# Minibinder mutations against GABA permease

The target was GABA permease from Actinomycetes, possibly a single domain of it.

Target sequence: MTRYLVVAHETVTNPELLKQVRAVREQDREAEFVLLVPATPVRHLLFRRGDERDADVAAHKLADRARTLFAKRGVPLSDVRVGAPDPIEAIDGEVERNPGYAGFIISTLPEEKSRWLRMDLPRAVGAKYGLPVHHVVATQDYTLGDLP

Starting binder: SEYEEKKARRDEMYAELFDELEELAERYGAESVLPRIESYGETAETLGYKVSLRGDPEDISEELLAEARALVREYAAQ

Nothing here was measured: the structures were predicted, and every binding outcome was inferred from them.

## The first strand and first helix

Round 1 changed the binder's arginine 36 to phenylalanine, and predicted binding was weaker. On the first strand, Arg36 had formed salt bridges with the target's Glu10 and Asp141. An uncharged ring cannot replace these, which may explain why no reliable bound arrangement emerged.

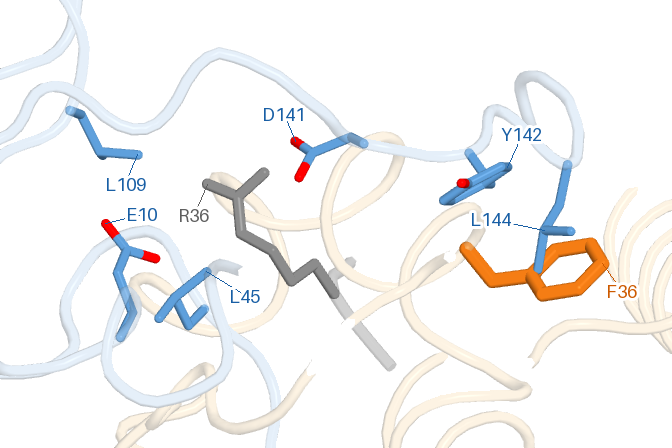
Arginine 36 to phenylalanine, overlaid on the earlier pose near the target's Glu10 and Asp141, with the old side chain gray, the new one orange and target residues blue. The close-ups each come from a single predicted structure, whose polar contacts are dashed; the text follows the consensus of the predictions, so the two can differ.

In round 2, aspartate 11 to tryptophan was expected to hurt. This first-helix position had only grazed the target's Leu46, yet the variant could not be placed confidently. The contacts offered no clear reason.

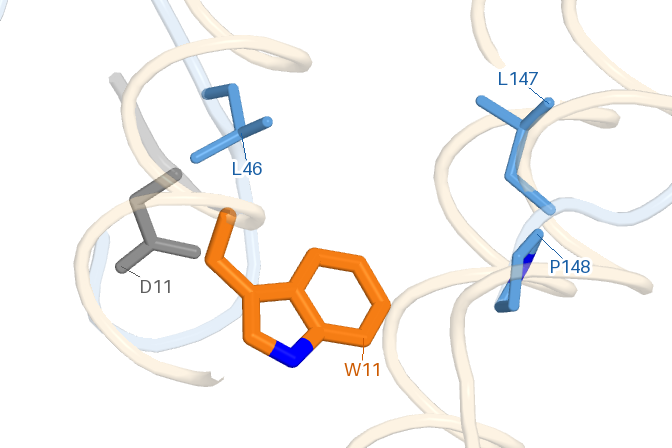
Aspartate 11 to tryptophan, overlaid on the earlier pose near the target's Leu46, Leu147 and Pro148.

Round 3 combined aspartate 11 to tryptophan with arginine 54 to glutamine, and predicted binding was again weaker. Glutamine cannot keep second-strand Arg54's salt bridge to the target's Asp141. However, Trp11 alone had already left the pose uncertain, as it was here, so little could be learned about Gln54.

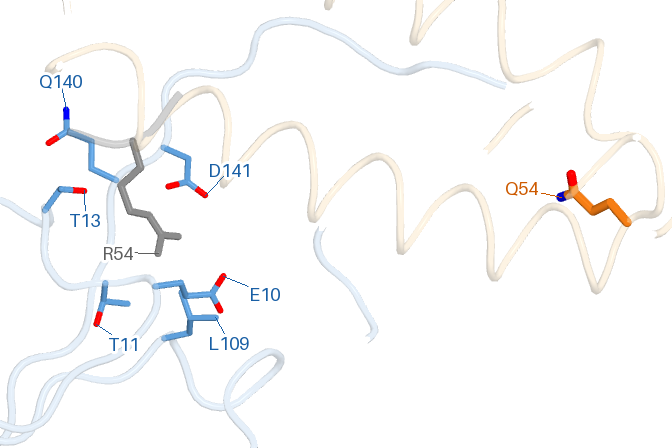
Arginine 54 to glutamine, overlaid on the earlier pose near the target's Gln140 and Asp141.

With glutamate 26 to aspartate in round 4, predicted binding was much stronger. Neither residue at this first-helix position touched the target steadily in this comparison, so the effect may have been indirect. The binder's Ile37 gained packing and backbone hydrogen bonding with the target's Leu45, while binder Arg36 lost its Asp141 salt bridge and approached the target's like-charged Lys113. This variant became the baseline.

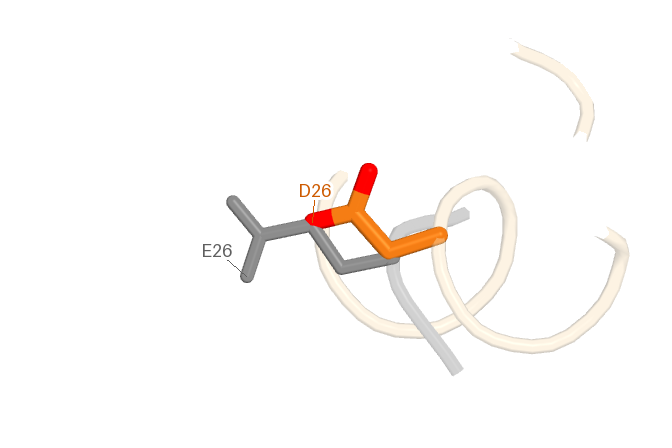
Glutamate 26 to aspartate, with no target residue near enough to draw.

## The loop and helix beside the first strand

Glutamate 31 to lysine, in round 5, was expected to hurt badly. From its loop, Glu31 had packed against the target's Lys72 and formed a salt bridge with it. Lys31 made no lasting contact, plausibly because the positive charges repelled, and the binder's Val33 and Ile37 lost backbone hydrogen bonds to the target.

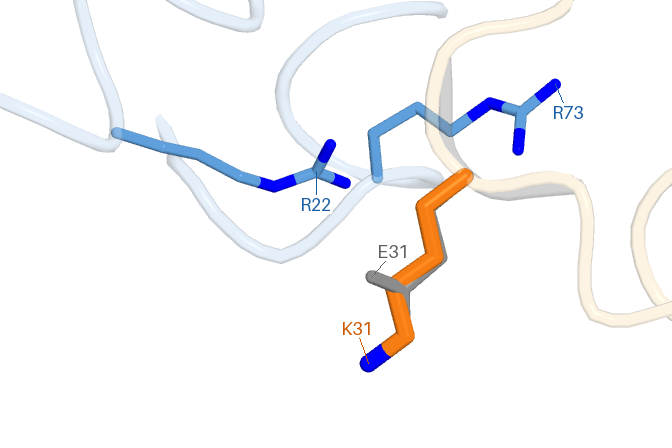
Glutamate 31 to lysine, with the old binder overlaid on the new pose near the target's Arg22 and Arg73.

Round 6 paired phenylalanine 18 to tryptophan with leucine 34 to histidine, giving weaker predicted binding. On the first helix, Phe18 had rested against the target's Leu45, Leu46 and Phe47. Trp18 instead packed against Phe47 and Arg48 and hydrogen-bonded to the Leu46 backbone. First-strand His34 touched the target's Thr13 as well as Arg65, but neighboring binder residues Ser32 and Val33 lost backbone hydrogen bonds. Those losses may have outweighed the gains, though neither mutation could be singled out.

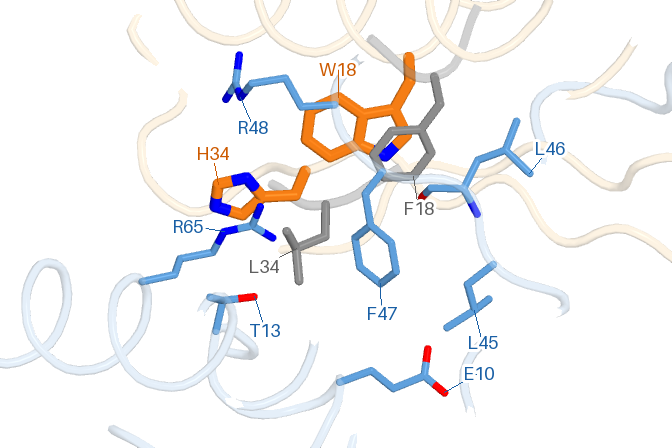
Phenylalanine 18 to tryptophan and leucine 34 to histidine, with the target's Thr13, Leu45 to Arg48, and Arg65.

## Around the target's C-terminal strand

Predicted binding was stronger in round 7, which changed glycine 48 to serine and leucine 65 to tryptophan. Second-strand Ser48, like the glycine, only brushed the target's Leu147 and Pro148. On the second helix, Leu65 had packed against the target's Tyr142, whereas the broader Trp65 also covered Thr143 and Leu144. That extra coverage was a plausible cause, although neither mutation was tested alone. Both joined Asp26 in the baseline.

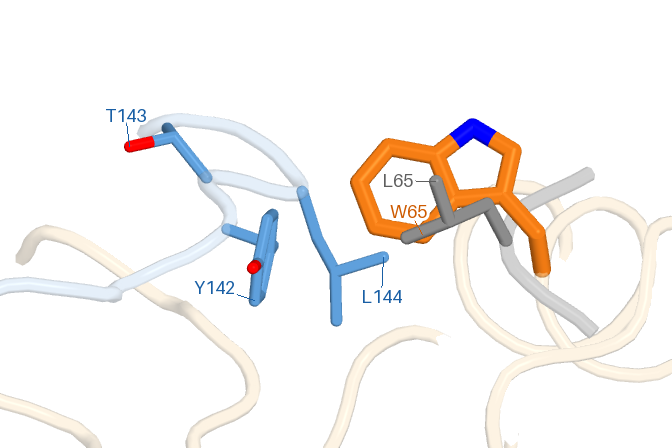
Leucine 65 to tryptophan, beside the target's Tyr142, Thr143 and Leu144.

Round 8, tyrosine 14 to isoleucine with leucine 53 to methionine, was expected to hurt. First-helix Tyr14 had packed against the target's Leu147 and hydrogen-bonded to the Pro148 backbone. Isoleucine, shorter and lacking a hydroxyl, hardly reached Leu147. Second-strand Met53 preserved backbone pairing with the target's Tyr142 and packing on Leu144, making position 14 the likelier, though unproven, cause.

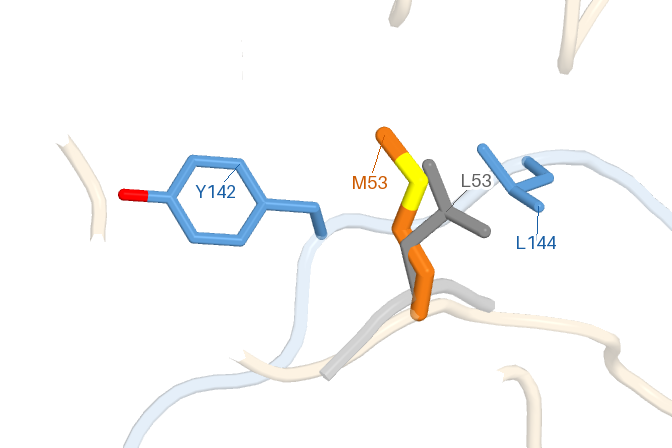
Leucine 53 to methionine, beside the target's Tyr142 and Leu144.

When round 9 changed leucine 21 to tyrosine, predicted binding became much weaker. First-helix Leu21 had packed against the target's Leu144, but Tyr21 found no steady partner. The binder shifted, and its Glu31 lost the salt bridge to the target's Lys72. The larger, more polar ring probably did not fit.

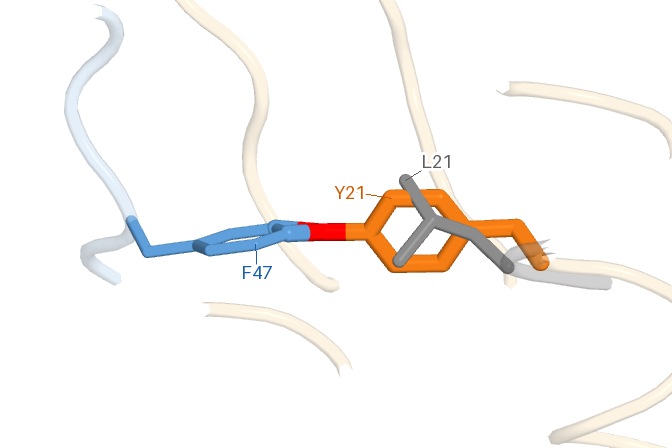
Leucine 21 to tyrosine, with the old binder overlaid on the new pose near the target's Phe47.

## Side chains flanking the paired strands

Round 10 introduced phenylalanine 18 to histidine and arginine 54 to leucine, leaving predicted binding about the same. His18 kept only Leu45 of its three hydrophobic target partners. Leu54 gave up the salt bridge to the target's Asp141 and a hydrogen bond to the Gln140 backbone, but packed against Glu10 and Asp141, perhaps compensating. The baseline stayed.

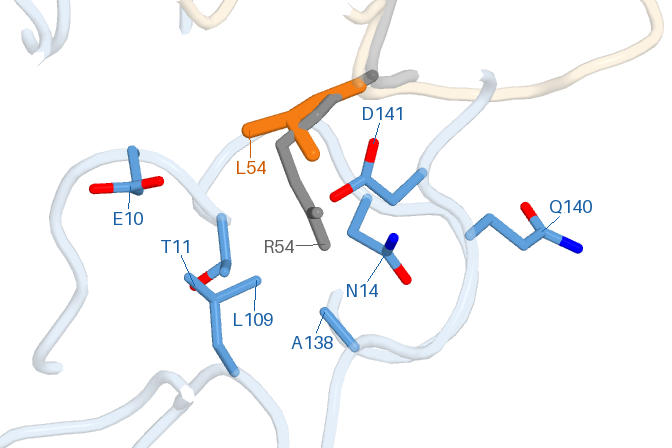
Arginine 54 to leucine, near the target's Glu10, Gln140 and Asp141.

In round 11, glutamate 22 to arginine with glutamate 31 to arginine was expected to hurt severely. First-helix Glu22 had formed a salt bridge with the target's Arg65, and Glu31 with Lys72. Neither arginine held a contact, and the binder moved. As in round 5, positive charge seemed poorly suited to this basic target helix.

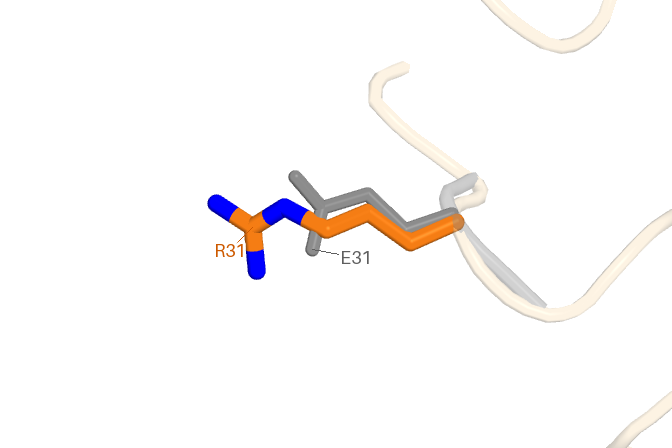
Glutamate 31 to arginine, with the old binder overlaid on the new pose and no target residue near enough to draw.

Round 12 tested arginine 54 to leucine alone, and predicted binding was essentially unchanged. Leucine again traded polar bonds for packing against the target's Glu10 and Asp141, so this salt bridge appeared dispensable. Comparison with round 10 suggested that His18 had also cost little. The baseline kept Arg54.

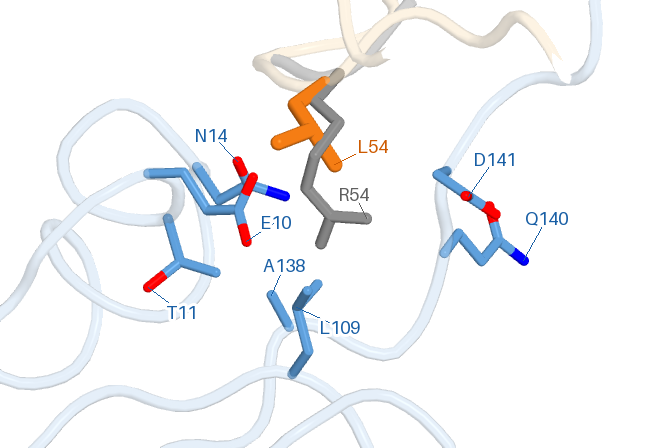
Arginine 54 to leucine as a single mutation, near the target's Glu10, Asn14 and Asp141.

Glutamate 12 to alanine with leucine 21 to isoleucine, in round 13, was expected neither to help nor to hurt, and was not kept. First-helix position 12 had no steady target contact either way. Ile21 only skimmed the target's Leu144, suggesting that tyrosine's problem in round 9 had been fit more than the loss of that contact.

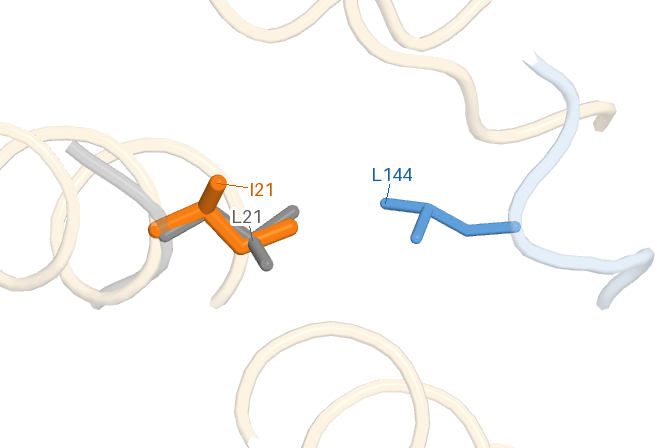
Leucine 21 to isoleucine, beside the target's Leu144.

Round 14 changed arginine 54 to tyrosine and alanine 76 to methionine, and predicted binding was weaker. Tyr54 lost arginine's polar bonds but spread across the target's Thr11, Asn14, Ala138, Gln140 and Asp141. Second-helix Met76 packed against the target's Gly145 and Leu147, where alanine had hardly reached. Since Leu54 had tolerated losing the same bonds, the contacts did not explain the decline.

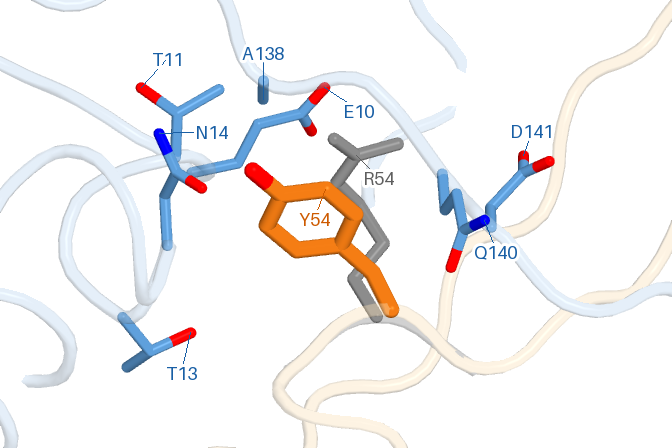
Arginine 54 to tyrosine, among the target's Thr11, Asn14, Ala138, Gln140 and Asp141.

Predicted binding was far weaker after round 15 changed glycine 55 to alanine. This loop glycine had lain lightly against the target's Thr13, Asn14, Pro15, Gln140 and Tyr142. Ala55 gained backbone hydrogen bonding with Gln140, but the binder's Arg54 and Pro57 lost their contacts with that residue. The loop may have needed glycine's small size or backbone freedom.

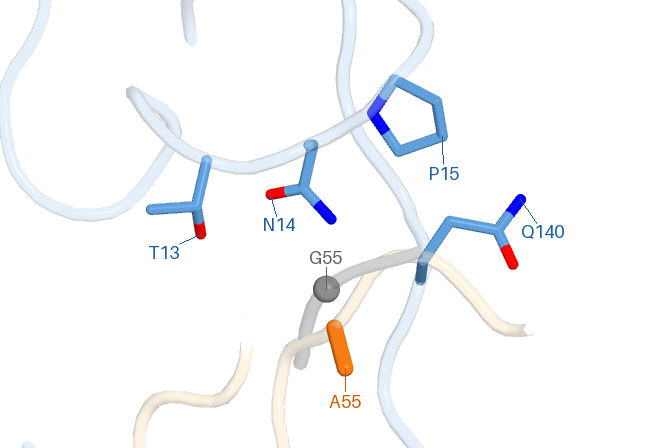
Glycine 55 to alanine, near the target's Thr13, Asn14, Pro15 and Gln140.

In round 16, glutamate 22 to glutamine made little difference to predicted binding and was not adopted. The salt bridge to the target's Arg65 dwindled to a glancing contact. A negative charge thus seemed optional here, although a positive one might still have contributed to round 11's decline.

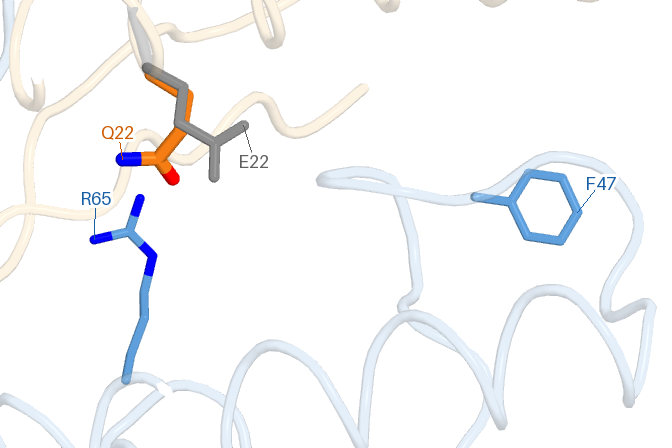
Glutamate 22 to glutamine, near the target's Phe47 and Arg65.

## The interface as a whole

The best design was the round 7 baseline, carrying Asp26, Ser48 and Trp65, with much stronger predicted binding than the starting binder. In its confidently modelled interface, Asp26 did form a salt bridge with the target's Arg65, a contact not evident in round 4.

Final binder: SEYEEKKARRDEMYAELFDELEELADRYGAESVLPRIESYGETAETLSYKVSLRGDPEDISEELWAEARALVREYAAQ

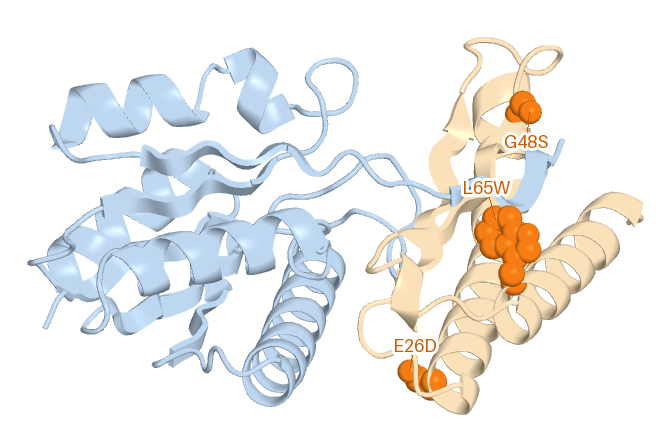
The final complex, with the target pale blue, the binder pale orange and side chains that differ from the start as orange spheres.

The predictions favored backbone pairing of binder residues 49, 51 and 53 with the target's strand from Tyr142 to Leu147. Hydrophobic side chains covered that strand, including binder Val51, Leu53, Val72 and the broad Trp65, while Tyr14 added a hydrogen bond at its end. Facing the target's Arg65 and Lys72, the predictions favored acidic residues, especially binder Asp26 and Glu31. They also favored arginine at binder position 36 near the target's Glu10, a leucine-sized aliphatic residue at 21 and glycine at 55.

Binder position 54 tolerated leucine, 22 glutamine and 18 apparently histidine. The predictions argued against positive charge at 31, aromatic rings at 21 or 36, tryptophan at 11 and even a methyl group at 55.